Scientist: The surface this nanobody covers on a Bacillaceae terminase is made of strands and neighbouring loops, with a mix of hydrophobic and charged side chains.

The target sequence is: MAKREIKEVELQDDLSITEQMEPGKVVVIVMDGVYGDVRKFEAAEHGKTVIETSKGKLAKAYWDESTFAR

The starting nanobody is: QVQLQESGGGLVQAGGSLRLSCAASGTTLRPSRRGWYRQAPGKEREFVAAINSIGITDYADSVKGRFTISRDNAKNTVYLQMNSLKPEDTAVYYCAVEIYDWELGEATIYWGQGTQVTVSS

Predicted complex (target, then binder):
Amino acid sequence: MAKREIKEVELQDDLSITEQMEPGKVVVIVMDGVYGDVRKFEAAEHGKTVIETSKGKLAKAYWDESTFAR
Amino acid sequence: QVQLQESGGGLVQAGGSLRLSCAASGTTLRPSRRGWYRQAPGKEREFVAAINSIGITDYADSVKGRFTISRDNAKNTVYLQMNSLKPEDTAVYYCAVEIYDWELGEATIYWGQGTQVTVSS
Repeated sequence: MAKREIKEVELQDDLSITEQMEPGKVVVIVMDGVYGDVRKFEAAEHGKTVIETSKGKLAKAYWDESTFAR
Repeated sequence: QVQLQESGGGLVQAGGSLRLSCAASGTTLRPSRRGWYRQAPGKEREFVAAINSIGITDYADSVKGRFTISRDNAKNTVYLQMNSLKPEDTAVYYCAVEIYDWELGEATIYWGQGTQVTVSS
């Protein structure tokens, strides 16, 4: 099972980012002001792409893949 | 595995100052929030101050203007300067390092053993 790459995104001094839209892909960007971090990754091809928080802090991130088999 | 070494606690008269240090080892360059919590007898552990990976600080209302958190990245150490100390600041102060690990997709918190701060009137 191939792992999706989670990439760091450069944060500028004014706390902004610049990202180019990648044709054919759904990309999630997480700007996390609590830990001081910005990451990007492709959404699940099928199913859910999940960010869970607890007490306002990032707690869990994962892909909940679904199948089309019936 | 992160290991934390605290120092700087002690006994001080009201109005005095103390500086706490927390050196971390075994850490990697991962997103983190570092700081202090405190626990007085019979009370729950409460947030005091934190600084994150990009230098943004956060303080409990009860310490704003009196406490200052800072870091020295070269020494992997955070400091809590505590000024204008009051008897109600008496507590065990615990260093905390909160890390989000993107490989595991989980948050983890590491605690120091705690250092006693006692403020006498």

How do they meet?

Colleague: The structures and all effects on binding here are computed, not measured. With each chain numbered sequentially, not by an antibody scheme, the binder's CDR2 lies against the target loop from G33 to Y35. Its CDR3 runs along the target strand from K57 to A61, and CDR1 sits near target Y35 and D37. Each mutant is compared with the working design, meaning the best so far.

Scientist: Does N52Q, in CDR2, reduce the binder's affinity for the target?

Colleague: Yes, predicted affinity falls sharply. Binder N52 hydrogen-bonds to the backbone of target G33 and V34 and rests against Y35. Glutamine carries the same amide one carbon farther out, which may spoil that fit, but the mutant cannot be placed reliably, so its contacts are unknown.

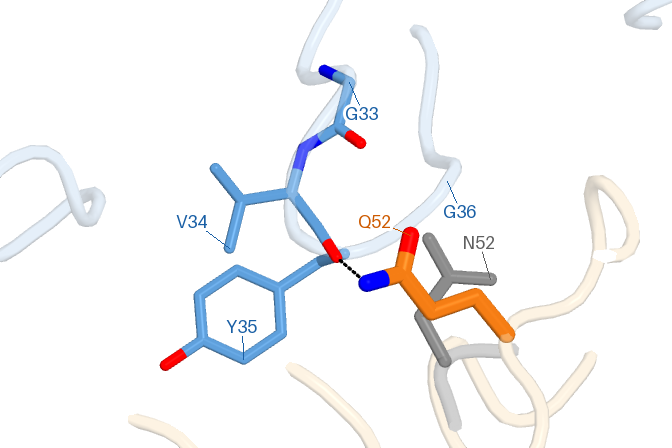
N52Q near target G33, V34, Y35 and G36, with the old side chain gray, the new one orange and target residues blue. Here and below, any dashes link polar atoms that lie close in one sampled model; some don't hold up in repeat predictions, and the text doesn't count them.

Scientist: Does the Y100P mutant, in CDR3, outperform the working design?

Colleague: No, it is predicted to bind far worse. Binder Y100 lies against target Y35, L58, A59 and K60 and hydrogen-bonds to the A61 backbone. No trustworthy arrangement emerges with proline, which removes the aromatic ring and may also distort CDR3.

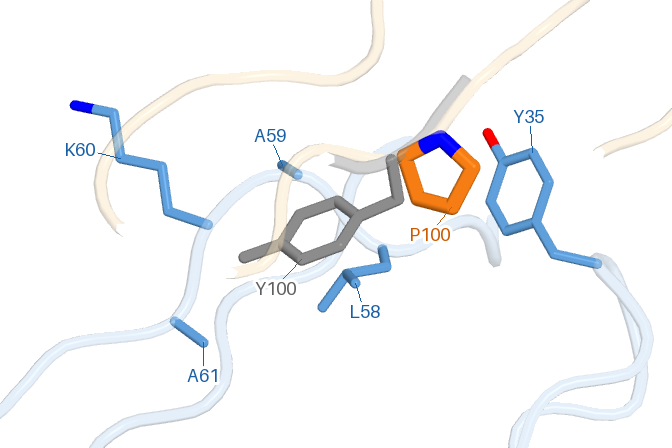
Y100P beside target Y35 and L58 through A61.

Scientist: Is the N52M mutant a tighter or a looser binder?

Colleague: Much looser, by prediction, and its position on the target is uncertain. Methionine lacks the amide that links asparagine to the target's G33 and V34 backbone, and hydrophobic bulk appears to be no substitute.

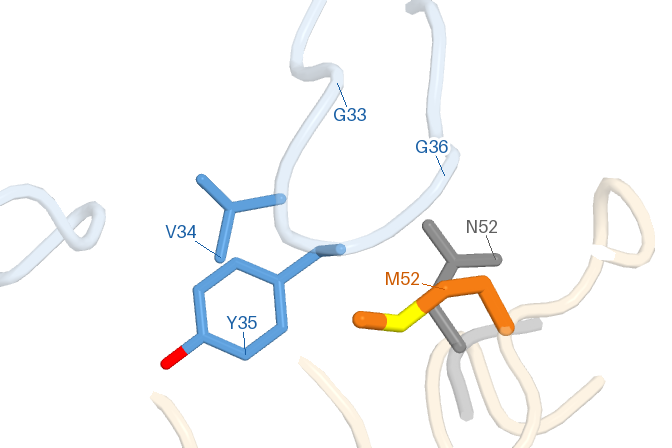
N52M with target G33, V34, Y35 and G36.

Scientist: Could P31Q, in CDR1, cost the binder some grip?

Colleague: No, the modelled grip stays about as before. Glutamine touches target D37 just as proline does. A backbone hydrogen bond between binder G105 and target A61 disappears without evident cost, and the working design keeps proline.

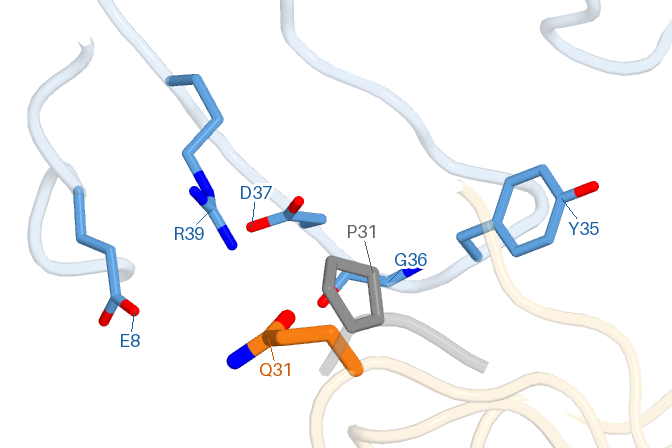
P31Q near target E8, Y35, D37 and R39.

Scientist: Does Y100K raise, lower or preserve binding?

Colleague: It lowers predicted binding. Lysine still meets target Y35 and L58 and hydrogen-bonds to the A59 backbone, but gives up K60 and A61. The backbone pairing also changes: binder E106 replaces A107 as the partner of target A59, and binder G105 loses its bond to A61. A flexible chain probably supports this stretch less well than a ring.

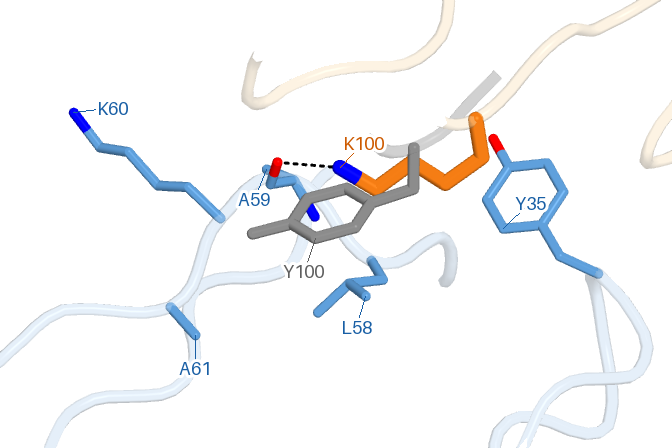
Y100K alongside target Y35, L58, A59, K60 and A61.

Scientist: Is binding worse or better with Y100F?

Colleague: Better, in the prediction, so this becomes the working design. Removing the hydroxyl ends the hydrogen bond to target A61, yet the ring contacts that residue along with Y35, L58, A59 and K60. Elsewhere, binder W102 now reaches target I51, while framework Y37 loses its hydrogen bond to target K57. A purely nonpolar ring may settle more comfortably here.

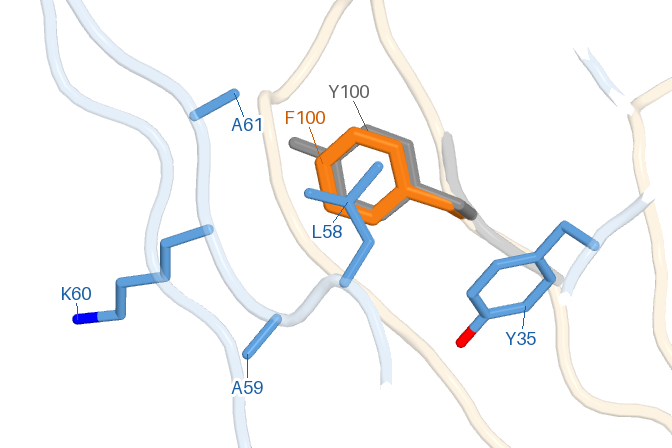
Y100F with target Y35 and the L58 to A61 stretch.

Scientist: Does E98D, in CDR3, reduce affinity?

Colleague: No, computed affinity seems steady. The shorter acid keeps the salt bridge to target K57 and adds contact and a hydrogen bond with Y35. Those additions bring no clear benefit, so E98 stays.

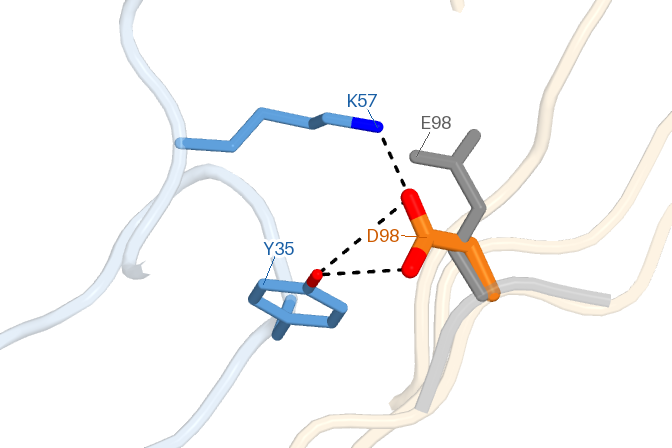
E98D near target Y35 and K57.

Scientist: Is it fair to say that I56L, in CDR2, beats the working design?

Colleague: No, predicted binding is on par. Isoleucine only grazes target G33, whereas leucine leans against L15. This seems to be a peripheral contact, and the replacement is not kept.

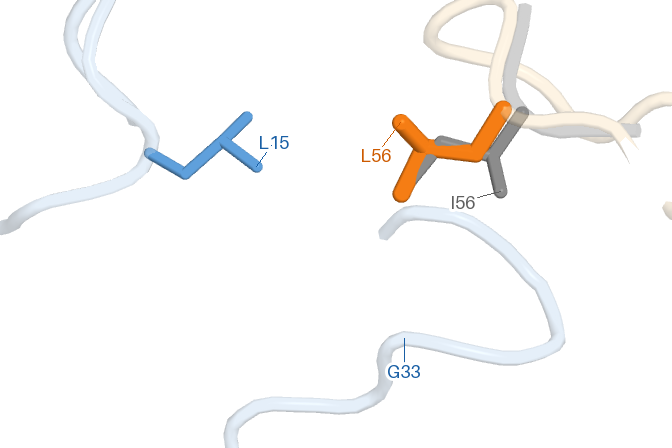
I56L with target L15 and G33.

Scientist: Does I54V, also in CDR2, make a tighter or a looser binder?

Colleague: Neither; expected affinity roughly matches the working design. Isoleucine touches target L11 and G36, and the smaller valine retains only G36. That suggests the L11 contact contributes little, though I54 remains.

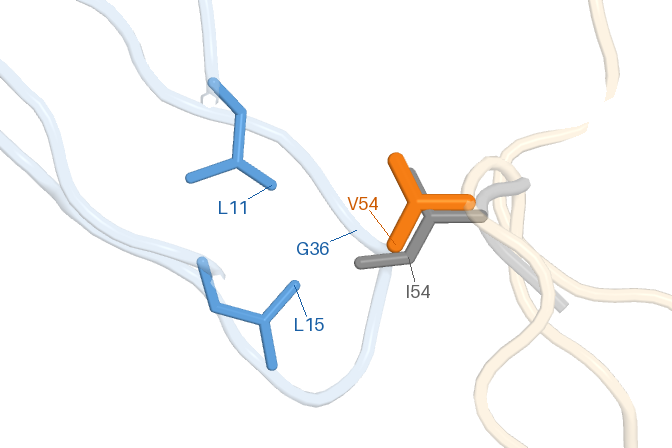
I54V beside target L11, L15 and G36.

Scientist: Could P31W loosen the binder's hold?

Colleague: No, the predicted hold is much the same. Tryptophan keeps contact with target D37 and also touches and hydrogen-bonds to E8. Binder R30 gains a salt bridge to E8, and binder S53 a hydrogen bond to the target's G36 backbone, but binder W102 loses its bond to D37. The gains and the loss may offset each other, and proline stays.

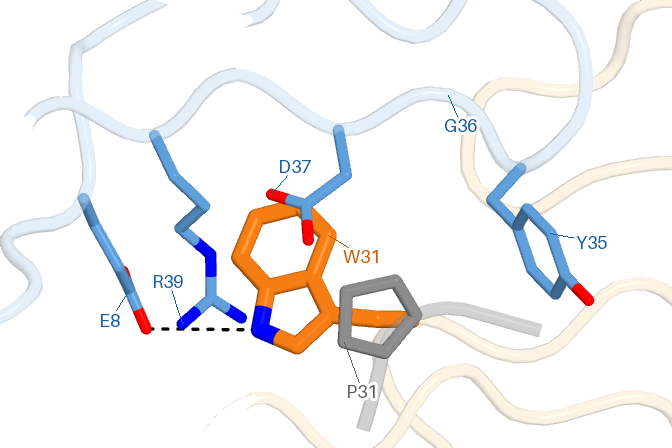
P31W near target E8, G36, D37 and R39.

Scientist: Does I99L, in CDR3, raise, lower or preserve binding?

Colleague: It preserves modelled binding. Both isomers merely brush target Y35, so moving the side chain's branch changes little at the interface. The working design is unchanged.

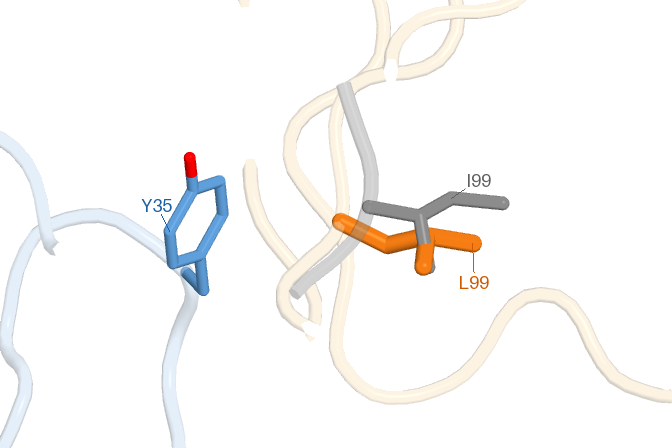
I99L next to target Y35.

Scientist: Is binding worse or better with F100R?

Colleague: Far worse, as predicted. Arginine stays against target Y35 and forms salt bridges with D32 and D37, but leaves the L58 to A61 stretch and comes near the positively charged R39. The binder shifts, its P31 loses target D37, and its W102 loses both the V30 contact and the D37 hydrogen bond. The new charge pairs apparently cannot repay the lost ring packing.

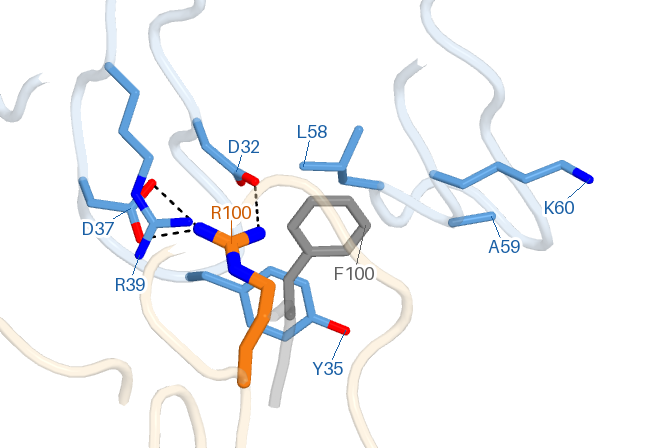
F100R among target D32, Y35, D37, R39 and L58 through K60.

Scientist: Does N52D reduce affinity?

Colleague: Yes, predicted affinity decreases. Aspartate is nearly the same shape as asparagine and still touches target V34 and Y35, but the hydrogen bonds to the G33 and V34 backbone vanish. A carboxylate cannot donate to backbone carbonyls. Together with the glutamine and methionine mutants, this suggests the position needs both a donor and a short reach.

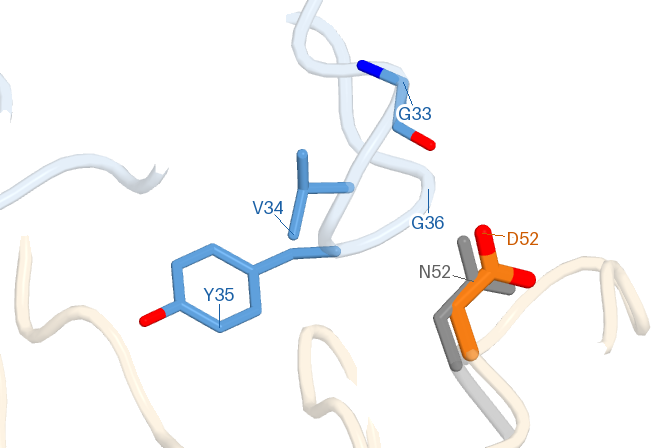
N52D beside target G33 through G36.

Scientist: Would you say the I99H mutant outperforms the working design?

Colleague: Yes, it is predicted to bind better, and I99H is carried forward with Y100F. Histidine, like isoleucine, makes only glancing contact with target Y35, so the contacts do not explain the gain.

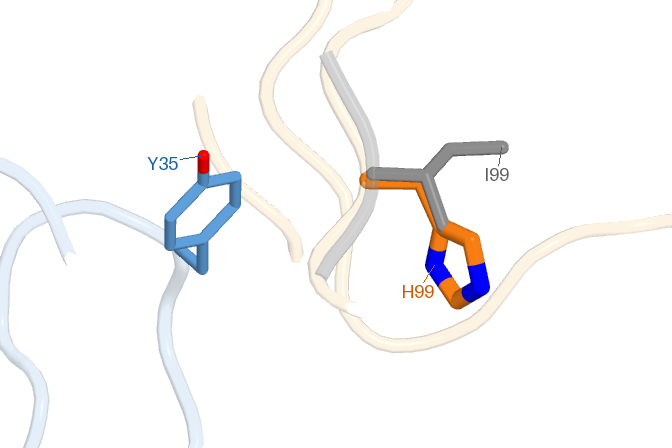
I99H with target Y35.

Scientist: With H99 in place, is the F100Y mutant tighter or looser?

Colleague: Looser, by prediction, so F100 stays. The restored hydroxyl again hydrogen-bonds to the target's A61 backbone, and binder W102 loses target I51. This mirrors the earlier exchange and supports the idea that the packing phenylalanine allows is worth more than that bond.

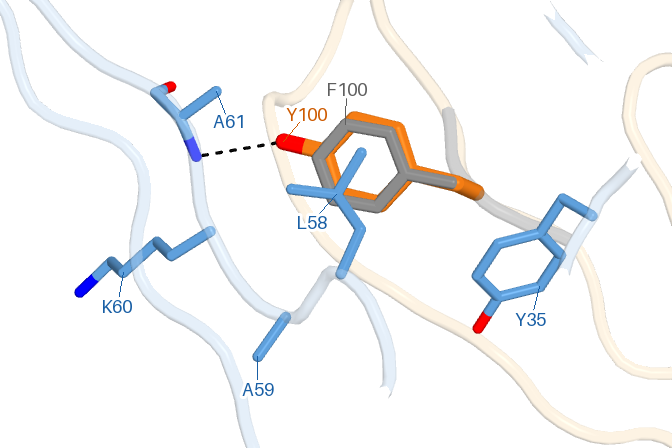
F100Y near target Y35 and L58 through A61.

Scientist: Could I56L cost some grip in this working design?

Colleague: No, the computed grip is about the same. Isoleucine skims target L15 and G33, and leucine makes fuller contact with L15. Again that brings no clear advantage, and I56 is retained.

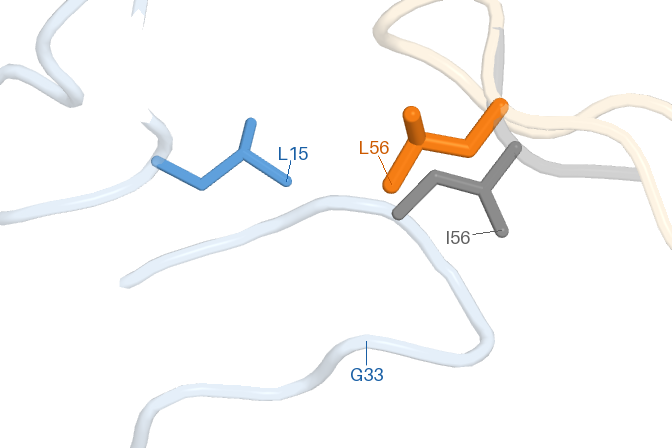
I56L alongside target L15 and G33.

Scientist: Does G105W, in CDR3, raise, lower or preserve binding?

Colleague: It lowers predicted binding greatly. The backbone hydrogen bond to target A61 survives, and the new ring lies against F41, A61 and W63. However, binder W102 loses contact with target V30, I51 and A61. The added tryptophan probably crowds the existing one out of its hydrophobic seat, and losing glycine's flexibility may also strain the loop.

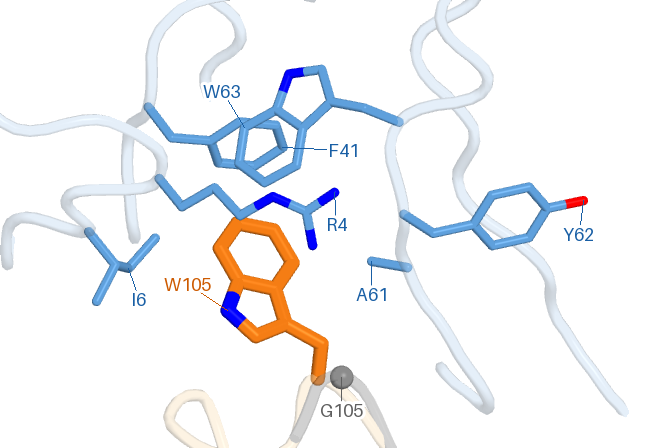
G105W among target I6, F41, A61 and W63.

Scientist: Which design comes out best overall?

Colleague: The one carrying Y100F and I99H. It is predicted to bind far better than the starting nanobody, with moderate confidence in the modelled interface.

Its sequence is: QVQLQESGGGLVQAGGSLRLSCAASGTTLRPSRRGWYRQAPGKEREFVAAINSIGITDYADSVKGRFTISRDNAKNTVYLQMNSLKPEDTAVYYCAVEHFDWELGEATIYWGQGTQVTVSS

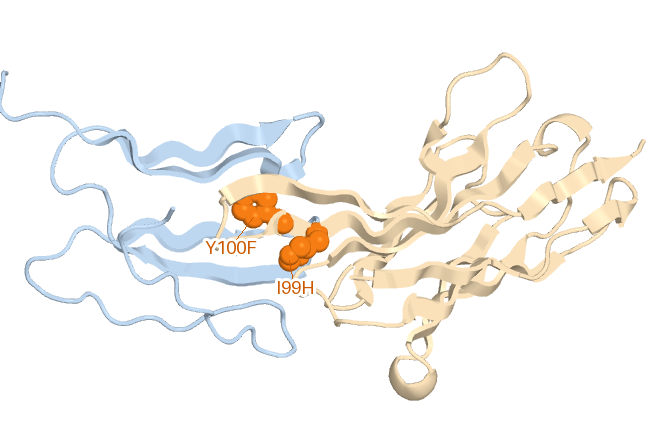
The whole final complex, with the target pale blue, the binder pale orange and the side chains changed by I99H and Y100F as orange spheres.

Scientist: So what does this target want from a binder?

Colleague: The predictions favor a CDR3 that brings aromatic rings to the target's hydrophobic surface. Position 100 does best with phenylalanine against target Y35 and L58 to A61, while binder W102 sits among V30, F41, I51 and L58. W102 is never replaced, so its importance is inferred from its contacts. Binder G105 and A107 pair with the backbone of the target strand. In CDR2, the predictions favor asparagine at 52, a short side chain that can donate hydrogen bonds to the target loop. They also favor histidine at 99, for reasons that remain unclear.

Either acid at binder position 98 pairs with target K57, and positions 31, 54 and 56 accept the replacements tried without predicted gain. The changes to avoid are a longer or acidic side chain at 52, proline or a positive charge at 100, and a bulky ring at 105. On this surface, the predictions favor keeping F100 and W102 well seated over adding contacts around them.